Designing a minibinder against a bacterial L,D-transpeptidase domain protein

A site that mixes nonpolar and charged side chains poses two chemical problems at once: a binder must shield the nonpolar groups from water, yet leave the polar ones solvated or give them new partners. The target here, a bacterial protein containing an L,D-transpeptidase catalytic domain, spreads such a mixture over helices and loops.

Target sequence: MASAPVRQIAHWAIHSADHGQRGVVVVDKRNARVFVFGPDGRLRGAAPVLLGSAIGDHTVPGVGDKPLWQVLPEERTTPAGRFVAEMGRNAQGEDVVWVDYDAAVSMHRVRPHVQSERRLERLATQTVADNRISFGCINLPVGFYENILSPLVRSAGAVVYVLPETRSAAALFGAYEVPTDPGPDAP

Starting minibinder, 68 residues: SDDSEEGFSPEVRELLRQGLELVEQQEPADVAVEAFARVAAAAEGSPPAVRARLERRMQRTLLNAGDF

This is the structural model for those sequences.
């Protein structure tokens, strides 16, 4: 189920101890999925996600400080990179997991109350384009956020590796290849 | 109050009404955001305090209604 880049980055992060004593979260933008590993390197869960509507791996400078109507369609990217996750709160007071605080990008529960956006339906499809709807945040199924992601961040913490969609993940992270074995995330 | 329309031009009031209606009708966030962009553009000549109050109301309205 995990793509080769996801397996490579997860294996590398754990083998190199890039994650320290934290959990590992890998966001696969190309396939619109998230994978969460404990500090022990065991996979705890995977889920579909919703992502920023624009394809791209970089945050436009200042985008997180803009009012929403000033965020251009092409600026609505979910940035790629290595981020140390932090529990926090959004402007409505809801708990979120901050990924890139300066860009206002978090992981949070899907809020499907605008029915025409079909957010729950989009999460259920296997089509990647269907999952590109947000202004940049990573939307997770409610149960996954509450039962898998949030408890990990609150306990051990997490390092989030958001994989690029316009270039090689191994190149972005400087990740070496780890020999494959039957580990927690192996097929 | 932050909901006061004091100092809003007739054009800004009408455009704001249209944007607020789109949000009330649960239109998608990108539709409401485009409508509010037109409101902000119409208000560019207004005093800074008026623009700030208008923008706070529009931002609050979007954040309360949508998922971003």
């Amino acid at each position: 189920m995990a793509s080769a880049p996801v397996r490579q980055i997860a294996h590398w992060a754990i083998h190199s101890a890039d994650h320290g004593q934290r959990g590992v979260v890998v966001v696969d933008k190309r396939n619109a999925r998230v994978f969460v590993f404990g500090p022990d390197g065991r996979l705890r869960g995977a889920a579909p996600v919703l992502l920023g509507s624009a394809i791209g791996d970089h945050t436009v400078p200042g985008v997180g400080d803009k009012p929403l109507w000033q965020v251009l369609p092409e600026e609505r990217t979910t940035p790629a990179g290595r981020f140390v996750a932090e529990m926090g709160r959004n402007a409505q007071g809801e708990d979120v997991v901050w990924v890139d605080y300066d860009a206002a990008v978090s992981m949070h529960r899907v809020r499907p109350h605008v029915q025409s956006e079909r957010r729950l339906e989009r999460l259920a499809t296997q089509t990647v384009a269907d999952n590109r709807i947000s202004f940049g945040c990573i939307n997770l199924p409610v149960g996954f956020y509450e039962n898998i992601l949030s408890p990990l961040v609150r306990s051990a913490g997490a390092v989030v590796y958001v994989l690029p969609e316009t270039r090689s993940a191994a190149a972005l992270f400087g990740a070496y290849e780890v020999p494959t074995d039957p580990g927690p995330d192996a097929p | 109050s932050d909901d006061s329309e004091e100092g809003f031009s007739p054009e800004v009031r009408e455009l704001l009404r249209q944007g607020l209606e789109l949000v009330e009708q649960q239109e998608p966030a990108d539709v409401a955001v485009e409508a509010f962009a037109r409101v902000a553009a119409a208000a560019e000549g207004s005093p800074p305090a008026v623009r700030a109050r208008l923008e706070r109301r529009m931002q609050r309205t979007l954040l309360n209604a949508g998922d971003f």

All structures and binding effects described here are computed, and experiments would be needed to confirm them.

In the starting model, binder Val33 and Phe36 of helix 2 join Glu55, Met58, Gln59, Leu62 and Leu63 of helix 3 around target Leu68 and Trp69. The binder's tail, Gly66 to Phe68, reaches target Arg111, Arg119 and Phe135. Each mutant is made from, and compared with, the best design so far, called the working design.

Mutant 1. Q25E, in helix 1, gives a large predicted loss. Neither the glutamine nor the glutamate keeps a steady contact with the target, so contacts do not explain the result. The mutation adds a negative charge with little change in shape, which may affect longer-range electrostatics or the binder's own conformation.

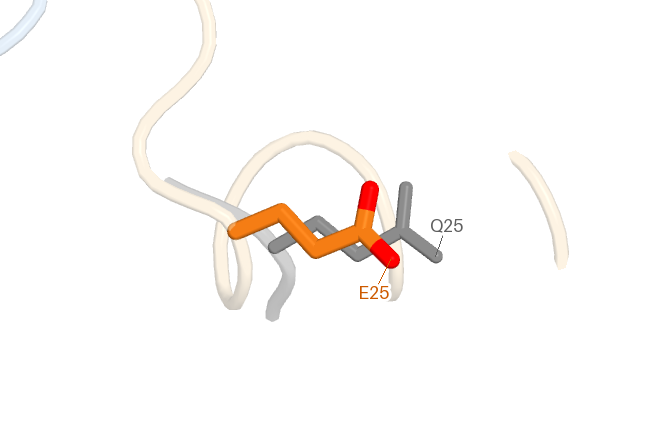
The binder's Q25E site, with the old side chain in gray and the new in orange; target residues, blue in other close-ups, are too distant to be drawn. Only one of the repeated predictions is pictured each time, with dashes for its possible hydrogen bonds; only those that persist from model to model count as bonds in the text.

Mutant 2. With F68L at the binder's C-terminus, predicted affinity is lower. The phenylalanine rests against target Leu68 and Phe135 and shares a backbone hydrogen bond with the latter. Leucine retains only the packing against Phe135, suggesting that a smaller nonpolar group cannot span both target residues as the ring does.

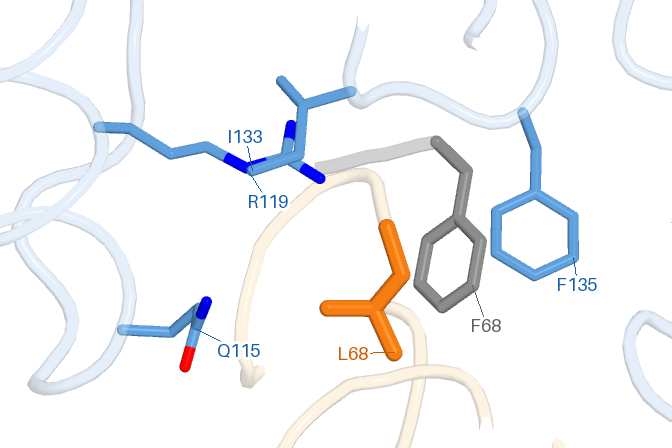
F68L, with the old binder laid onto the new pose, near target Gln115, Arg119, Ile133 and Phe135.

Mutant 3. Q26F, in the loop after helix 1, is computed to be strongly unfavorable. Binder Gln26 only grazes target His113, Val114 and Ser116, and with phenylalanine the binder can no longer be placed reliably. This largely polar edge may suit an amide better than a hydrophobic group, though there are no dependable new contacts to show it.

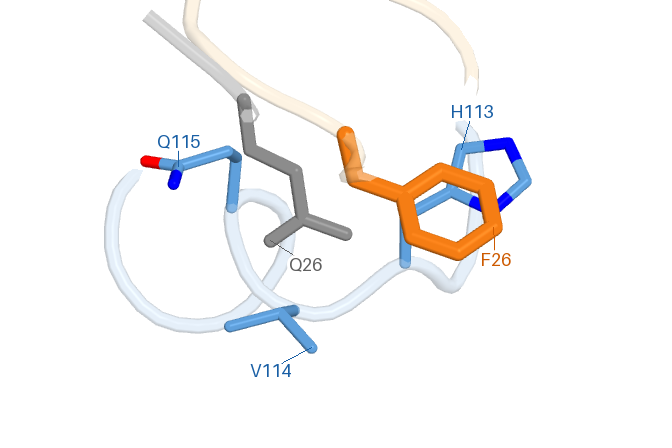
Q26F beside target His113, Val114 and Gln115.

Mutant 4. A37V, in helix 2, is predicted to destabilize the complex greatly. The alanine lies at the fringe of target Trp69, while the valine mutant has no well-defined binding position. Valine branches at its beta carbon and favors helices less than alanine does, so it may disturb the helix or its packing.

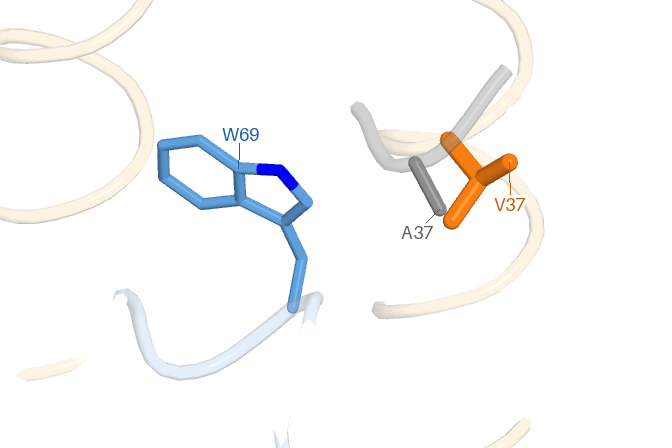
A37V next to target Trp69.

Mutant 5. G66Y, in the tail, gives a large predicted gain. Glycine's backbone hydrogen bond to target Arg111 gives way to packing of the tyrosine against target Val114. Elsewhere, binder Gln26 gains hydrogen bonds to target His113 and Ser116, and binder Pro28 settles against Ser116, although binder Gln59 loses contact with target Pro67. The benefit probably comes both from covering a nonpolar side chain and from seating a second binder loop. G66Y enters the working design.

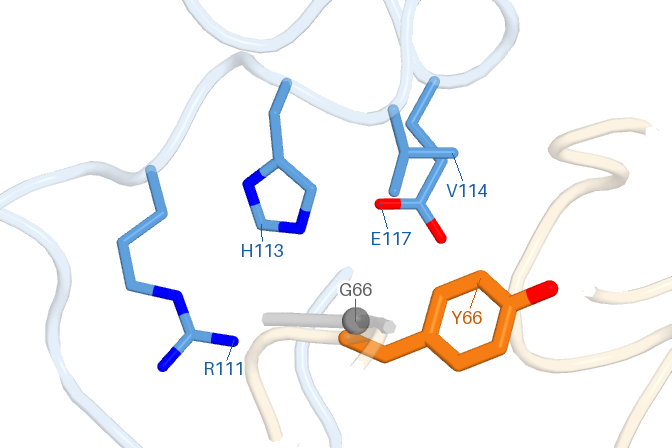
G66Y among target Arg111, His113, Val114 and Glu117.

Mutant 6. D67E, at the next tail position, leaves predicted affinity essentially unchanged. Both acids lie against target His108 and Arg111 and make a backbone hydrogen bond to Arg119. The longer glutamate gives up the salt bridges to both arginines and a hydrogen bond to the Arg111 backbone, and approaches the like charge of target Glu94. Those salt bridges may therefore be worth little, as is common when water competes for the charges. The working design keeps Asp67.

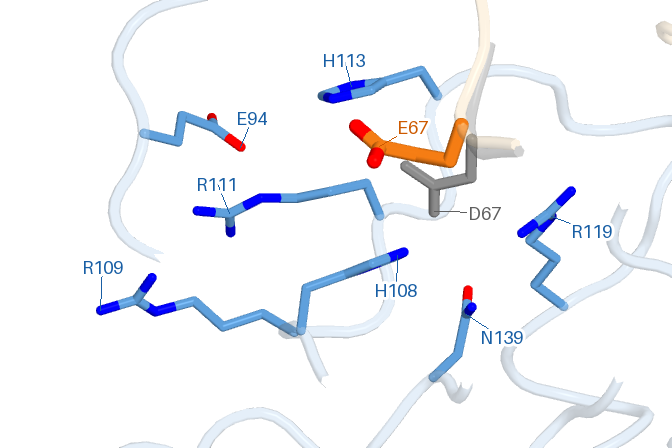
D67E with target residues including Glu94, His108, Arg111 and Arg119.

Mutant 7. For E55Y, in helix 3, the predicted effect is negative. Tyrosine preserves the glutamate's contact with target Trp69 and adds one with target Pro67. However, binder Gln26 loses both hydrogen bonds, and binder Val33 parts from target Leu68. The ring seems to gain local packing by shifting the binder away from other partners.

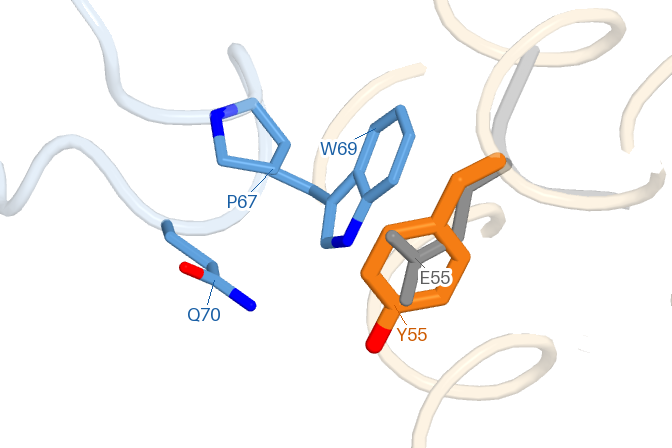
E55Y near target Pro67, Trp69 and Gln70.

Mutant 8. F36N, in helix 2, makes predicted affinity far lower. Binder Phe36 lies against target Trp69, and the asparagine mutant yields no trustworthy arrangement of the complex. A small polar amide is presumably a poor substitute for a phenyl ring in covering the broad indole of tryptophan.

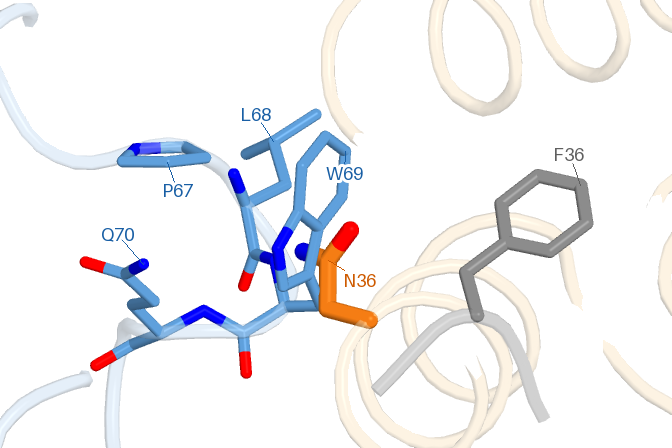
F36N, laid onto the earlier design's pose, with target Pro67, Leu68, Trp69 and Gln70.

Mutant 9. D67P, in the tail, is predicted to stabilize the complex. The aspartate's salt bridges disappear, while proline fits against target Arg111, His113 and Arg119 and makes a backbone hydrogen bond to Arg111. As mutant 6 suggests, charge pairing appears dispensable here. Proline also restricts the backbone, which may reduce the cost of ordering the tail on binding. The working design becomes G66Y/D67P.

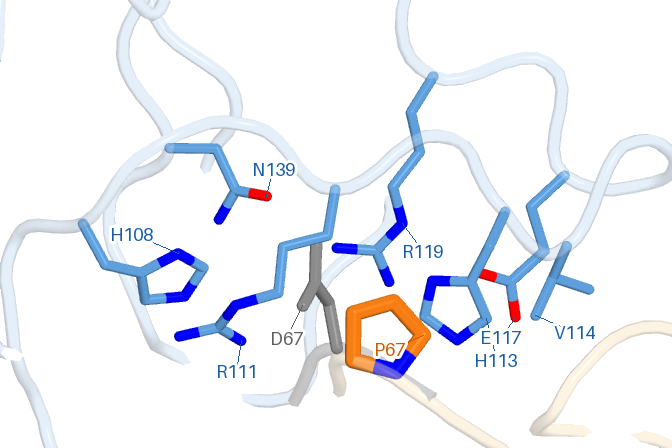
D67P with target residues including His108, Arg111, His113 and Arg119.

Mutant 10. P28D, in the loop before helix 2, brings a large predicted loss. Proline's packing against target Ser116 is exchanged for a salt bridge to target Arg118, and binder Pro67 loses contact with target His113. The new ion pair apparently cannot make up for the fit and rigidity of the proline.

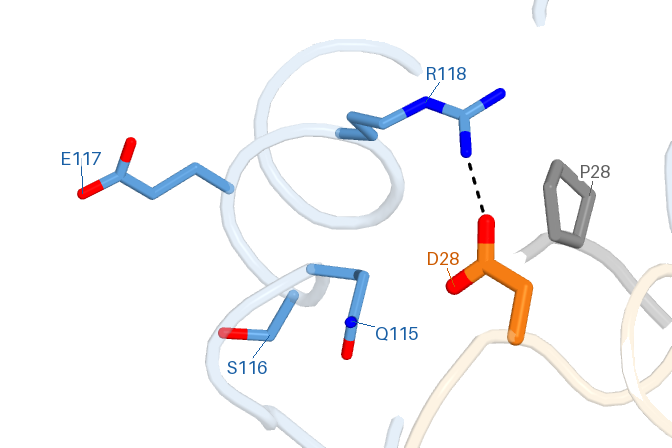
P28D beside target Gln115, Ser116, Glu117 and Arg118.

Mutant 11. A37I, in helix 2, is computed to be unfavorable. Isoleucine makes real contact with target Trp69, which alanine hardly reaches, but binder Ala40 loses that same partner and binder Val33 loses target Leu68. Taken with A37V, which is made in a different background, this suggests that beta-branched bulk here upsets the surrounding packing.

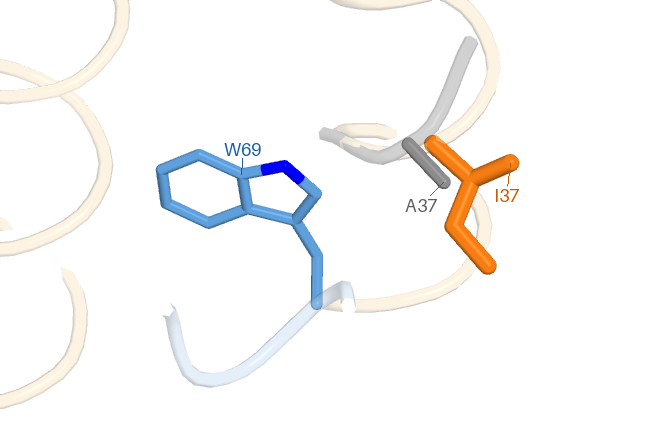
A37I next to target Trp69.

Mutant 12. For Q26I, in the loop after helix 1, the predicted effect is strongly negative. In the working design, Gln26 hydrogen-bonds to the backbone of target His113 and, through its own backbone, to target Ser116. Isoleucine instead leans on His113 and Val114. Binder Leu63 gains contact with target Ala91, and binder Tyr66 a backbone hydrogen bond to target Gln92, but binder Pro28 and Pro67 separate from target Ser116 and Arg119, respectively. Both hydrophobic replacements at position 26 thus point to a preference for the polar amide.

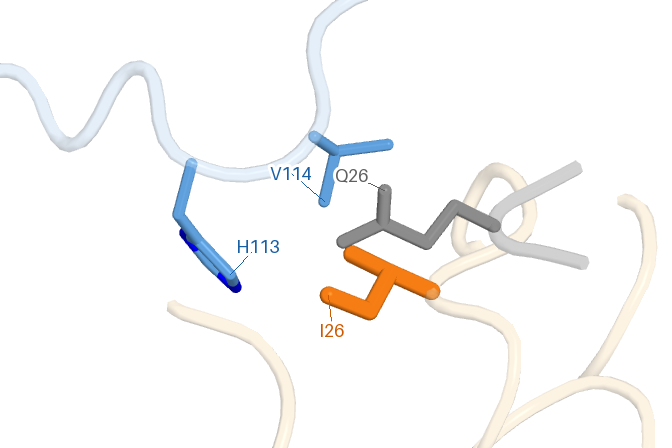
Q26I beside target His113 and Val114.

Mutant 13. With F68H at the end of the tail, predicted affinity is much lower. Histidine keeps the backbone hydrogen bond to target Phe135, but its packing moves from target Leu68 and Phe135 to Cys137. Binder Ala29 picks up contact with Phe135, while binder Gln59 no longer rests on target Leu68. A smaller, more polar ring seems ill suited to this nonpolar pair, even though it is aromatic.

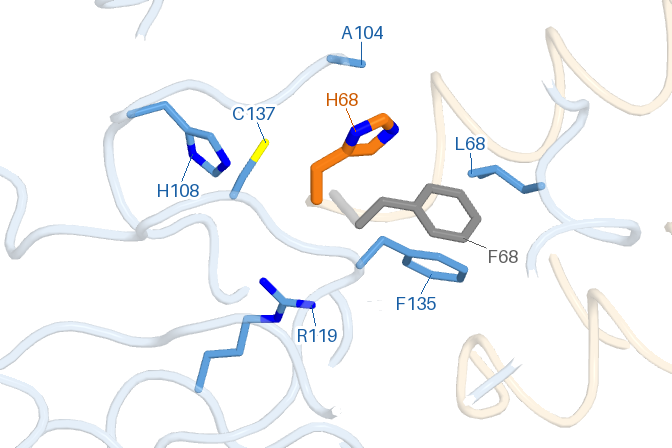
F68H with target residues including Leu68, His108, Phe135 and Cys137.

Mutant 14. P28L, just ahead of helix 2, is predicted to destabilize the complex severely. Leucine retains proline's contact with target Ser116 and extends to Glu117, yet binder Ala29 loses its backbone hydrogen bond to that glutamate. Since a charged and a nonpolar replacement both fare badly, the likely common cause is the loss of proline's constraint on the loop.

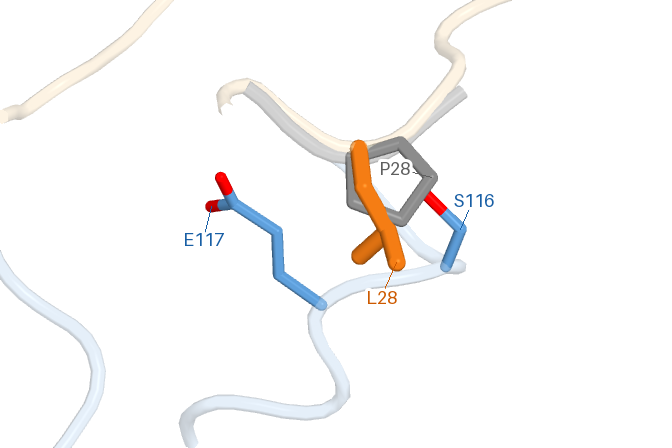
P28L near target Ser116 and Glu117.

Mutant 15. F68A, at the C-terminus, is computed to be highly unfavorable. The ring's packing against target Leu68 and Phe135 is lost, and the alanine backbone hydrogen-bonds along target Ser134 to Cys137. Binder Ala29 and Ala37 gain contact with target Phe135 and Trp69, respectively, and binder Asp30 pairs with target Arg76. Meanwhile, binder Gln26, Pro28 and Ala29 lose their respective links to target His113, Ser116 and Glu117. The new contacts apparently do not repay the loss of the phenyl ring and the loosening of that loop.

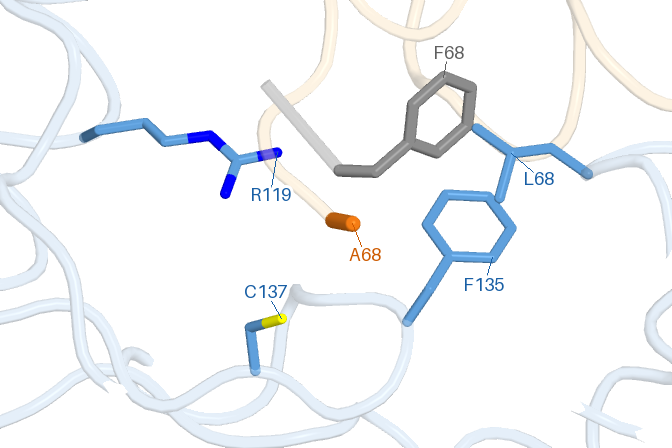
F68A with target Leu68, Arg119, Phe135 and Cys137.

The best design overall is G66Y/D67P, with a confidently modelled interface and a large predicted gain over the start.

Final sequence: SDDSEEGFSPEVRELLRQGLELVEQQEPADVAVEAFARVAAAAEGSPPAVRARLERRMQRTLLNAYPF

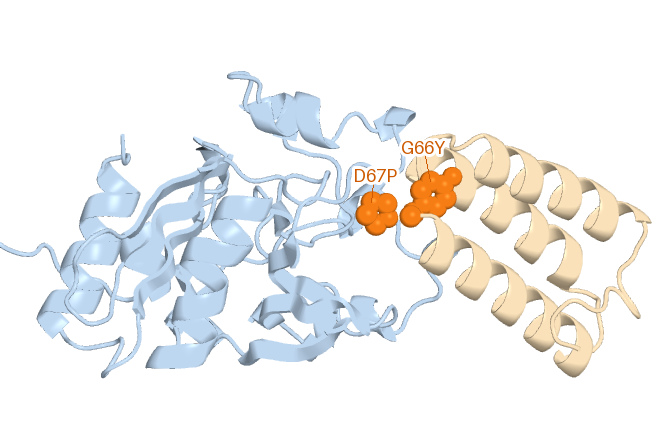
The whole final complex, with the target in pale blue, the binder in pale orange, and binder Tyr66 and Pro67 as orange spheres.

The predictions favor a binder that surrounds target Leu68 and Trp69 with closely fitted, mostly nonpolar side chains. On the binder, Phe36 is preferred to a small polar residue, Ala37 to beta-branched ones, and Glu55 to tyrosine. Val33, Ala40, Met58, Gln59, Leu62 and Leu63 complete this surface, though their individual contributions are untested.

In the binder's tail, they favor tyrosine at 66 to cover target Val114, proline at 67 against the target's arginines and His113, and phenylalanine at 68 to span target Leu68 and Phe135. Facing target His113 to Glu117, the binder does best with a hydrogen-bonding Gln26 and a rigid Pro28. The changes to avoid are an acid at 25 or 28, a hydrophobic group at 26, a smaller or more polar side chain at 68, and added bulk that wins a local contact while displacing others.